User: What is the target here?

Reply: It is an elicitin, a small secreted protein from the oomycete Pythium oligandrum, though the sequence may cover only one domain. The binder is a nanobody of 124 residues.

User: These are the starting sequences.

Target: MFTKTLVAFAALAAVSSAATCTDEQFSDSIIKLTPAIGSVSGCTADSGFSMIPPTGLPTNDQYKKMCKSTNCKTLIKEIKDANVADCELDFSKLLPGSVPLNVYVLANNFDFVCAVVGSA

Nanobody: QVQLVESGGGLVQTGDSLRLSCAASGRTSSIIVLGWFRQAPGKERELVAAILWKGGRTYYADFAKGRFTISRDNAKNMLYLRMSSLKPEDTAVYYCAAIAVATSGGPAGIEIYWGQGTQVTVSS

The predicted pose of the binder on its target:
């Protein structure tokens, strides 16, 4: 549960591709996400969630803020529009201390998570 | 920590070609992506083309495909945009942008650095 169901949260993590993006998938995803980069800092400012560098999935409190944020909604739409690969982007070579993040799963689950958080 | 200076803009006629240049300085080793954006009067800034610093993979907006070519010279820290078959609709301020790893005393992150822009005006 993002806020309501630990099993659903763990299941979403387990259903997402756990595979790290290949070098080709990573390069293709990064260049395709370039149009979205302007929304990243605004979403971080609104929610506290850092997509770059990622330290994990958003916390429940971060999701609540993201669901109300125009910057985060725009960012999610731009990620969906980029049609990036369903794999974990590993920024560790570029951003030491980061953890892999599957932005495809993050973006495509966002509306569902917001419906769950909003119904709480 | 990255400085970007554009040049090469100007007034040209429909059908002309023009090459924009962007000189990068400062912490250029931190650059991940270089790109060209443009902003026409009354419009939002839009991506024109981008190039991955390592490996050289490129991206073009639909309006730029077939007419514009992005390239870089890593040894000289230069980014280029060759624009051909220019149209009045291409009139805009063109900005060089660098997406780079932030150097901070705090958490590492990504920063976007912008040049001041160069005007391109295409007369009919």
């Amino acid at each position: 549960m993002f806020t309501k169901t630990l099993v659903a949260f763990a299941a979403l993590a387990a259903v997402s591709s756990a595979a790290t993006c290949t070098d080709e998938q990573f390069s293709d995803s990064i260049i395709k996400l370039t149009p979205a980069i302007g929304s990243v800092s605004g979403c971080t400012a609104d929610s506290g969630f850092s997509m770059i560098p990622p330290t994990g999935l958003p916390t429940n409190d971060q999701y609540k803020k993201m669901c109300k944020s125009t910057n985060c909604k725009t960012l999610i739409k731009e990620i969906k529009d980029a049609n990036v690969a369903d794999c974990e982007l590993d920024f560790s070579k570029l951003l030491p201390g980061s953890v892999p993040l599957n932005v495809y799963v993050l973006a495509n689950n966002f509306d569902f998570v917001c419906a769950v958080v909003g119904s709480a | 920590q990255v400085q970007l200076v554009e040049s090469g803009g100007g007034l040209v006629q429909t059908g002309d070609s023009l090459r924009l240049s962007c000189a990068a300085s400062g912490r250029t080793s931190s650059i991940i992506v270089l790109g060209w954006f443009r902003q026409a009067p009354g419009k939002e800034r839009e991506l024109v083309a981008a190039i991955l610093w390592k490996g050289g993979r490129t991206y073009y907006a639909d309006f730029a495909k077939g007419r514009f070519t992005i390239s870089r010279d890593n040894a000289k820290n230069m980014l280029y945009l060759r624009m051909s078959s220019l149209k009045p609709e291409d009139t805009a301020v063109y900005y060089c942008a660098a997406i780079a790893v932030a150097t901070s005393g705090g958490p590492a992150g990504i920063e976007i650095y912008w040049g001041q822009g160069t005007q391109v005006t295409v007369s009919s």

Where is the site?

Reply: It centers on the target's helical stretch from Glu24 to Gly38, with neighboring loops that carry Ile52, Phe91, Leu94 and Leu95. Residues are numbered sequentially along each chain, with no antibody scheme. Every structure and outcome here is a computed prediction, and none is a measurement.

User: What happens when the nanobody takes isoleucine 32 to tyrosine, valine 33 to tyrosine, glycine 109 to threonine and isoleucine 112 to arginine?

Reply: This mutant ranks far higher than the start and becomes the working design. In CDR1, two glancing contacts become fuller ones: Tyr32 rests against the target's Ile30 and Leu94 and hydrogen-bonds to Ser27, while Tyr33 meets Ile31 and hydrogen-bonds to Thr34. In CDR3, Thr109 only grazes the target, much as glycine does. Arg112 keeps isoleucine's contact with the target's Ile37, adds Thr34 and hydrogen-bonds to the Pro35 backbone, combining a long carbon chain with a polar tip.

The pose also shifts. The binder's Phe37 replaces its Leu47 against the target's Thr34 and Pro35, and its Glu44 forms a salt bridge with the target's Lys77. No one substitution can take the credit.

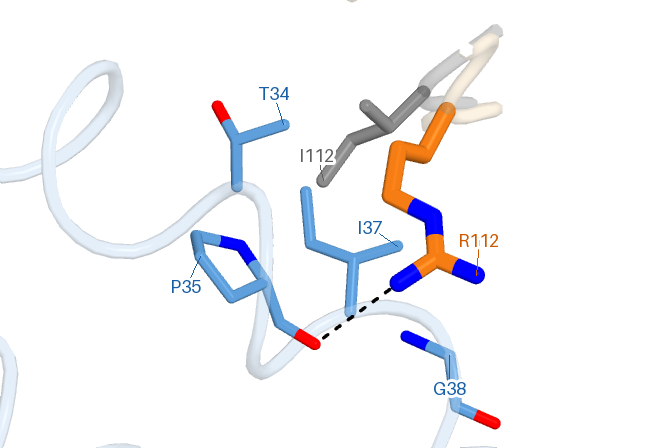
Isoleucine 112 to arginine near the target's Thr34, Pro35, Ile37 and Gly38, with the old binder laid onto the new pose, the old side chain gray, the new one orange and target residues blue. Dashes in these pictures mark polar contacts in a single prediction; the text counts only contacts that most of the models share.

User: What about leucine 52 to methionine, in CDR2?

Reply: It ranks far lower than the working design. Both side chains lie against the target's Ser27, so the contacts do not explain the drop. The compact, branched leucine may simply fit better than a flexible methionine.

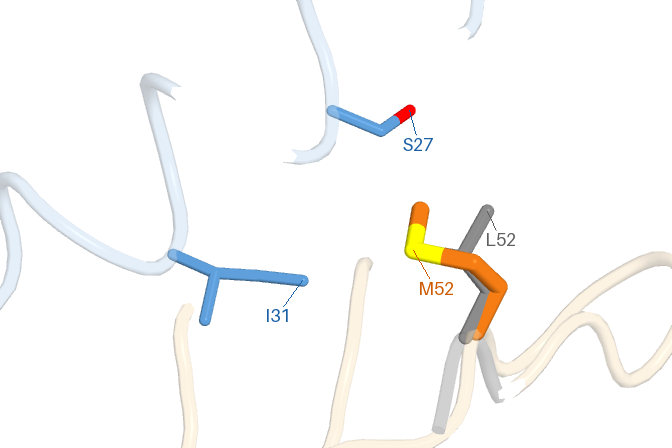
Leucine 52 to methionine beside the target's Ser27 and Ile31.

User: And leucine 52 to arginine, tyrosine 59 to alanine, threonine 109 to serine and arginine 112 to glutamine?

Reply: Together they rank far lower, and the complex cannot be modelled with confidence. In the working design, Leu52 touches the target's Ser27, Tyr59 covers Ser27, Asp28 and Ile31, Thr109 brushes Ile52 and Leu95, and Arg112 reaches the Pro35 backbone. Losing the ring or shortening the arginine could each be costly, but the effects cannot be separated.

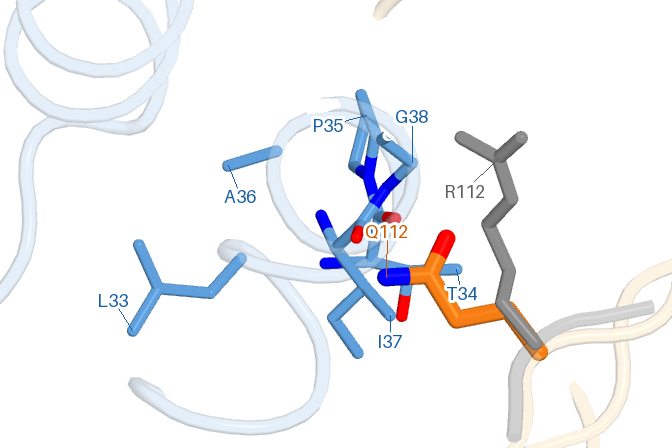
Arginine 112 to glutamine near the target's Thr34, Pro35 and Ile37, with the mutant laid onto the earlier pose.

User: How does arginine 57 to leucine fare?

Reply: The mutant ranks far lower, with no reliable placement on the target. Arg57, in CDR2, forms a salt bridge with the target's Glu24. Leucine is shorter and uncharged, so this acidic end of the site probably needs the positive partner it loses.

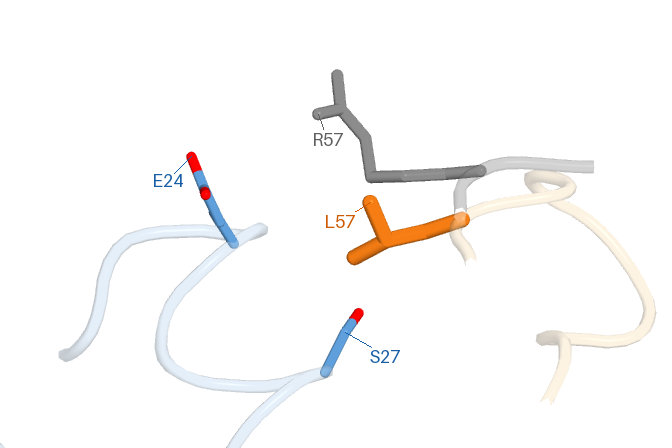
Arginine 57 to leucine beside the target's Glu24 and Ser27.

User: What does alanine 97 to threonine do?

Reply: It ranks far lower, and the binding mode becomes uncertain. Ala97, at the base of CDR3, has no consistent contact with the target, so no lost contact explains this. A larger, branched side chain might disturb the loop's footing.

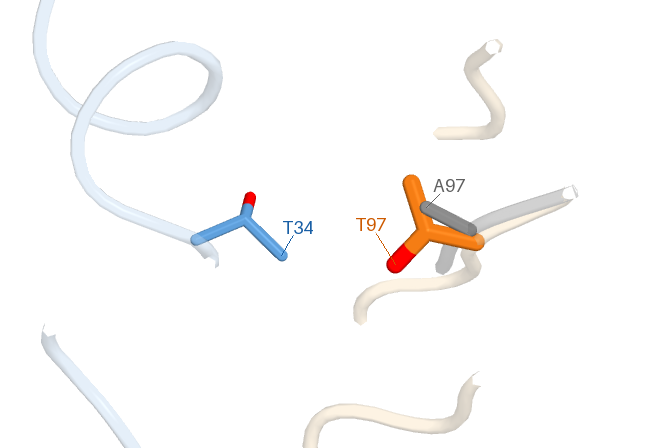
Alanine 97 to threonine with the target's Thr34, the mutant laid onto the earlier pose.

User: Suppose we combine tyrosine 32 to glutamate, tyrosine 33 to leucine, leucine 52 to valine and tyrosine 59 to histidine?

Reply: That combination ranks far lower and yields no trustworthy pose. It replaces tyrosines that contact the target's Ile30, Ile31 and Leu94, and shortens the side chain next to Ser27. Glu32 would bring a charge to a greasy patch, which is one plausible cause among several.

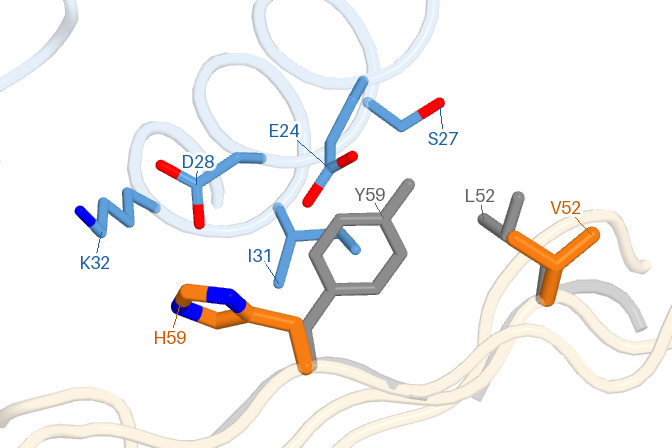
Tyrosine 59 to histidine and leucine 52 to valine near the target's Ser27, Asp28 and Ile31, with the mutant laid onto the earlier pose.

User: What about alanine 50 to methionine with valine 101 to threonine?

Reply: The pair ranks far lower, leaving the pose in doubt. Ala50 in CDR2 already touches the target's Ile31, so methionine may not have room. Val101 in CDR3 leans on the target's Leu94, where threonine offers a similar shape but a less suitable polar hydroxyl. Either could be responsible.

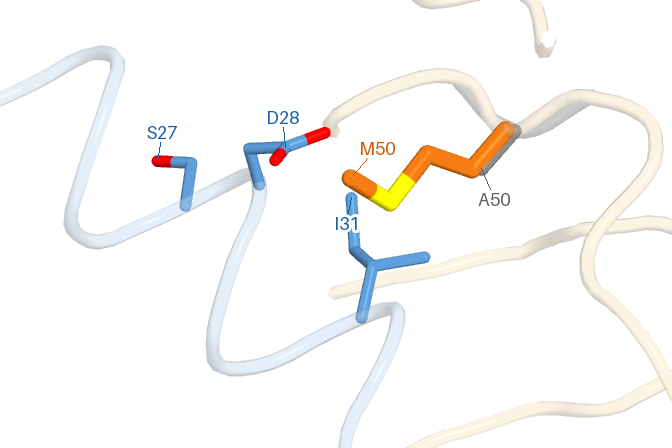
Alanine 50 to methionine near the target's Ser27, Asp28 and Ile31, with the mutant laid onto the earlier pose.

User: And tyrosine 33 to tryptophan with valine 101 to proline?

Reply: This mutant ranks far lower and has no dependable docking. Tyr33 sits against the target's Ile31 and Thr34, where a larger ring may crowd the helix. Proline could bend CDR3 and cost position 101 its contact with the target's Leu94. Neither is tested alone.

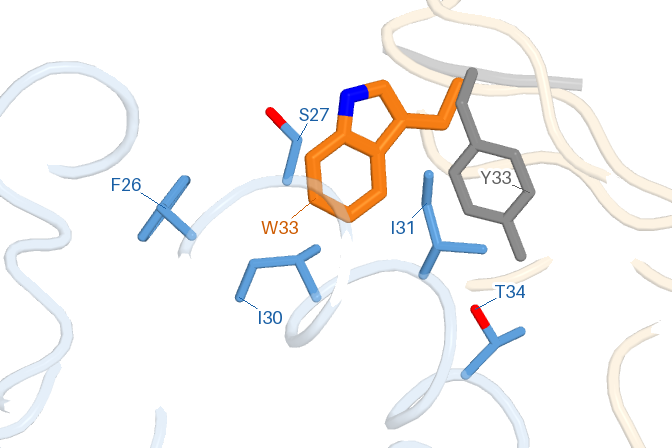
Tyrosine 33 to tryptophan near the target's Ile30, Ile31 and Thr34, with the mutant laid onto the earlier pose.

User: How do isoleucine 99 to leucine and alanine 108 to valine compare?

Reply: They rank far lower. Within CDR3, Ile99 contacts the target's Thr34 and Ile37, whereas Leu99 retains only Ile37. Ala108 skims the target's Leu94, Leu95 and Pro96, while Val108 presses on Leu95 alone. Both positions stay hydrophobic, which suggests that shape matters here.

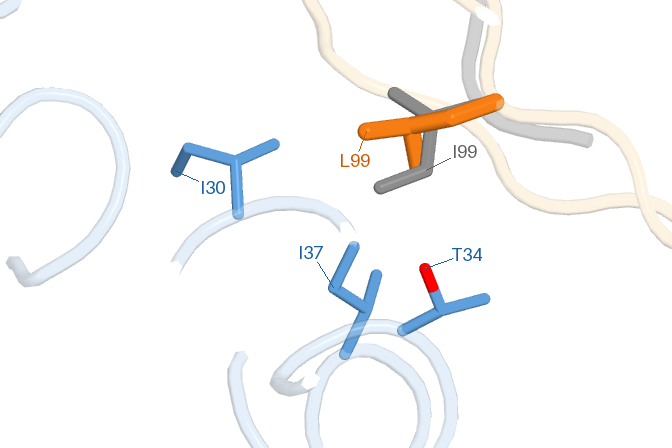
Isoleucine 99 to leucine beside the target's Ile30, Thr34 and Ile37.

User: What comes of tyrosine 32 to phenylalanine with tyrosine 59 to aspartate?

Reply: The result ranks far lower, without a credible pose. Phe32 keeps the ring but lacks the hydroxyl that bonds to the target's Ser27. Asp59 gives up the ring over the target's Ile31 and would put a negative charge near Asp28. That looks the harsher change, though the pairing leaves it unproven.

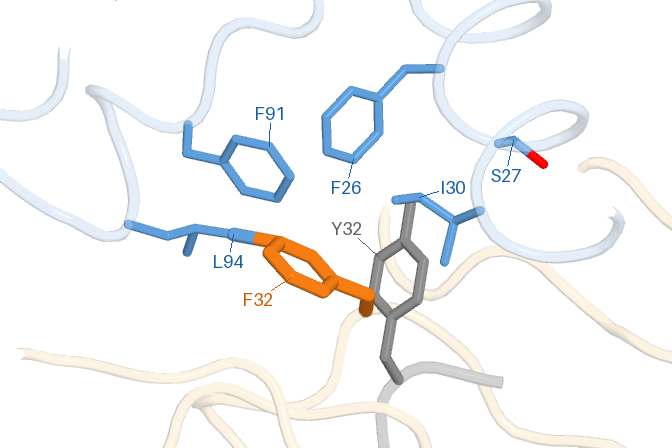
Tyrosine 32 to phenylalanine near the target's Ser27, Ile30 and Leu94.

User: What about isoleucine 110 to leucine, in CDR3?

Reply: It ranks higher and is carried forward in the working design. Leu110 keeps isoleucine's contacts with the target's Ile52, Phe91 and Leu95 and also reaches Ile30. Branching one carbon farther from the backbone seems to fill this hydrophobic patch better. Elsewhere, the binder's Thr109 gains a hydrogen bond to the target's Ile52 backbone and Tyr32 meets Phe26, while Trp114 leaves Pro35.

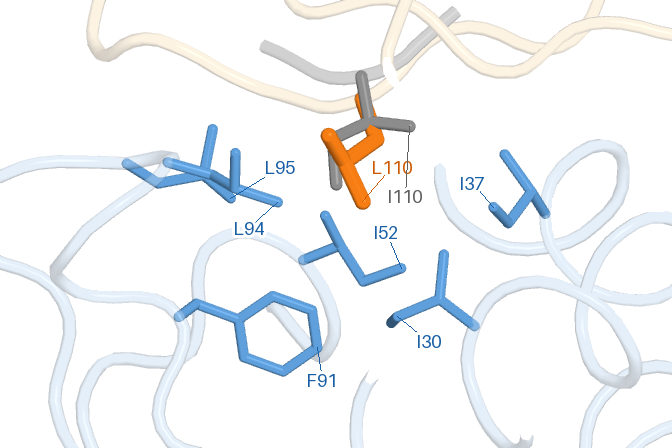
Isoleucine 110 to leucine among the target's Ile30, Ile52, Phe91 and Leu95.

User: And tyrosine 33 to valine with alanine 102 to valine?

Reply: This mutant ranks higher, and both substitutions join the working design. Position 33 returns to its starting valine, which contacts the target's Ile31 but cannot hydrogen-bond to Thr34, so that bond appears dispensable. Position 102, in CDR3, has no lasting target contact before or after. The binder's Leu110 gains the target's Ile37, Tyr59 trades Ser27 for Lys32, and Tyr32 loses Phe26. The contacts do not clearly explain the gain or show which substitution supplies it.

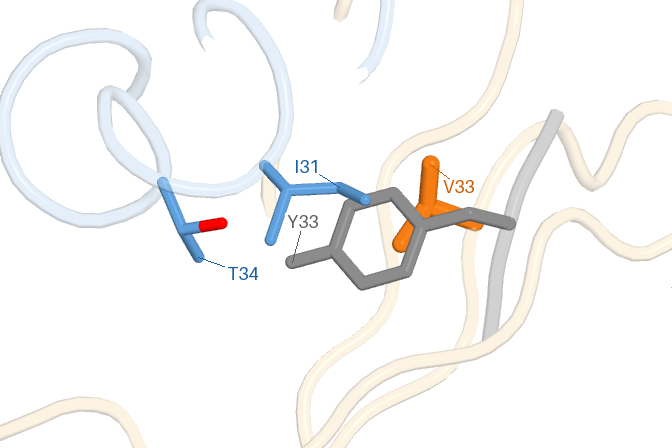
Tyrosine 33 to valine beside the target's Ile31 and Thr34.

User: What happens with tyrosine 32 to asparagine, leucine 52 to asparagine, tyrosine 59 to valine and alanine 108 to tyrosine?

Reply: The set ranks far lower, and no convincing complex emerges. The asparagines put polar groups where the binder meets the target's Ile30, Leu94 and Ser27. Valine removes the ring spanning the target's Asp28, Ile31 and Lys32, and Tyr108 adds bulk next to Leu95. Any of these could contribute.

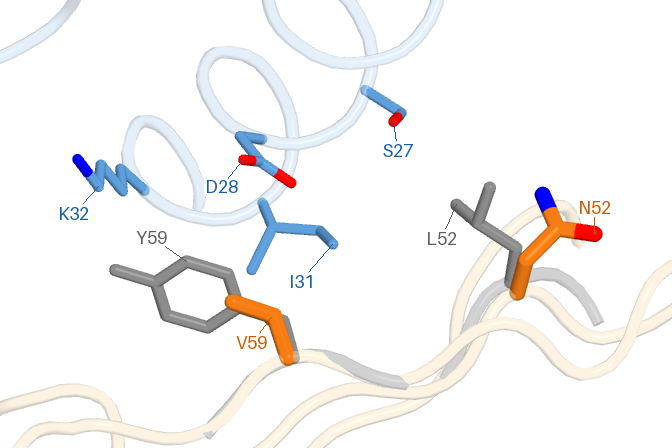
Tyrosine 59 to valine and leucine 52 to asparagine near the target's Ser27, Asp28, Ile31 and Lys32, with the mutant laid onto the earlier pose.

User: What about tyrosine 59 to glycine alone?

Reply: It ranks far lower, with the pose unresolved. Glycine has nothing to lay across the target's Asp28, Ile31 and Lys32, and it may loosen CDR2 as well. This isolated substitution suggests that the tyrosine's broad ring matters, consistent with every other mutant that replaces it.

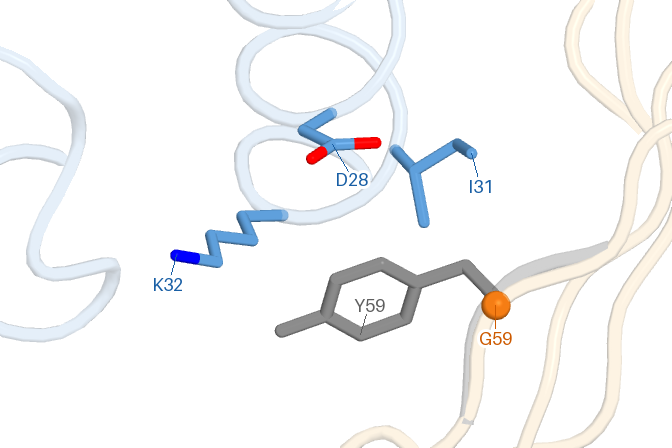
Tyrosine 59 to glycine near the target's Asp28, Ile31 and Lys32, with the mutant laid onto the earlier pose.

User: How does alanine 108 to glycine do?

Reply: Its rank is about level with the working design, which keeps alanine. Ala108 rests on the target's Leu95, whereas Gly108 only brushes Pro53 and Leu95, and the binder's Leu110 picks up Phe91. The methyl group apparently contributes little.

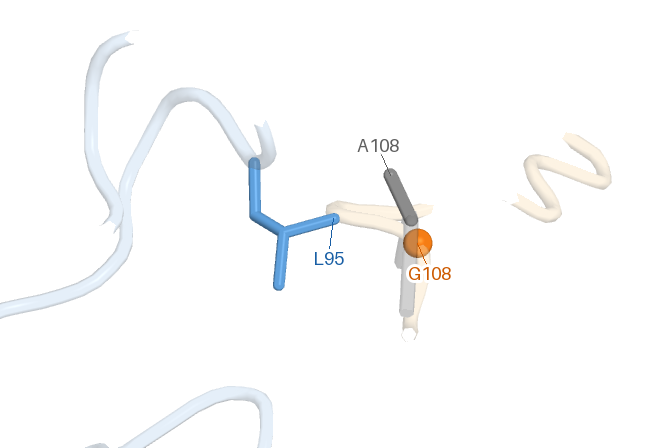
Alanine 108 to glycine beside the target's Leu95.

User: And alanine 108 to isoleucine?

Reply: That ranks far lower, and the nanobody no longer settles into a clear pose. Space beside the target's Leu95 is probably tight: alanine and glycine are tolerated, while mutants carrying valine, tyrosine or isoleucine all drop, although only isoleucine does so unaccompanied.

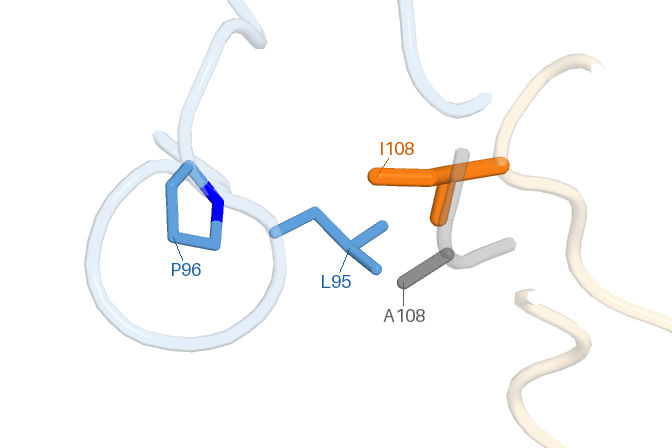
Alanine 108 to isoleucine beside the target's Leu95 and Pro96.

User: Which design is best overall?

Reply: The working design, carrying Tyr32, Val102, Thr109, Leu110 and Arg112, with position 33 back at valine. It ranks far higher than the start and has a confidently predicted interface.

Its sequence is: QVQLVESGGGLVQTGDSLRLSCAASGRTSSIYVLGWFRQAPGKERELVAAILWKGGRTYYADFAKGRFTISRDNAKNMLYLRMSSLKPEDTAVYYCAAIAVVTSGGPATLERYWGQGTQVTVSS

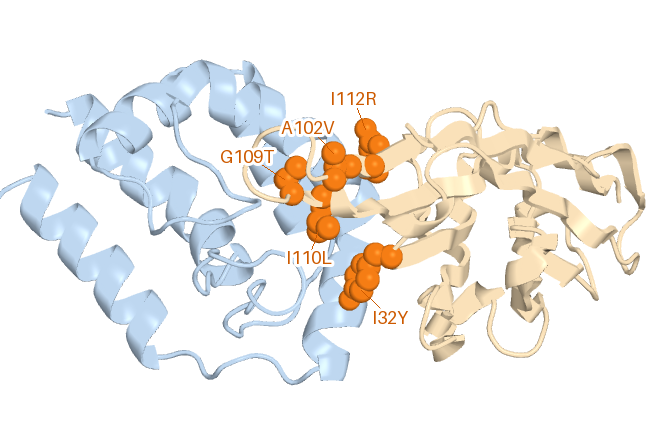
The whole final complex, with the target pale blue, the binder pale orange and side chains that differ from the start as orange spheres.

User: So what does this target want from a binder?

Reply: The predictions favor well-fitted hydrophobic side chains against the target's Ile30, Ile37, Ile52, Leu94 and Leu95. The binder's Leu110 reaches across that patch, supported by Tyr32, Ile99 and Val101, while Val33, Leu47 and Ala50 meet the target's Ile31.

Toward the acidic end, they favor the binder's Arg57 pairing with the target's Glu24 and Asp28, the Tyr59 ring over Ile31, and Leu52 beside Ser27. The binder's Thr109 and Arg112 add hydrogen bonds to the target backbone, and its Glu44 pairs with Lys77, though neither those substitutions nor that pairing is tested alone.

They disfavor removing the charge at binder position 57 or the ring at 59, putting methionine at 52, and enlarging the alanines at 97, 108 and possibly 50.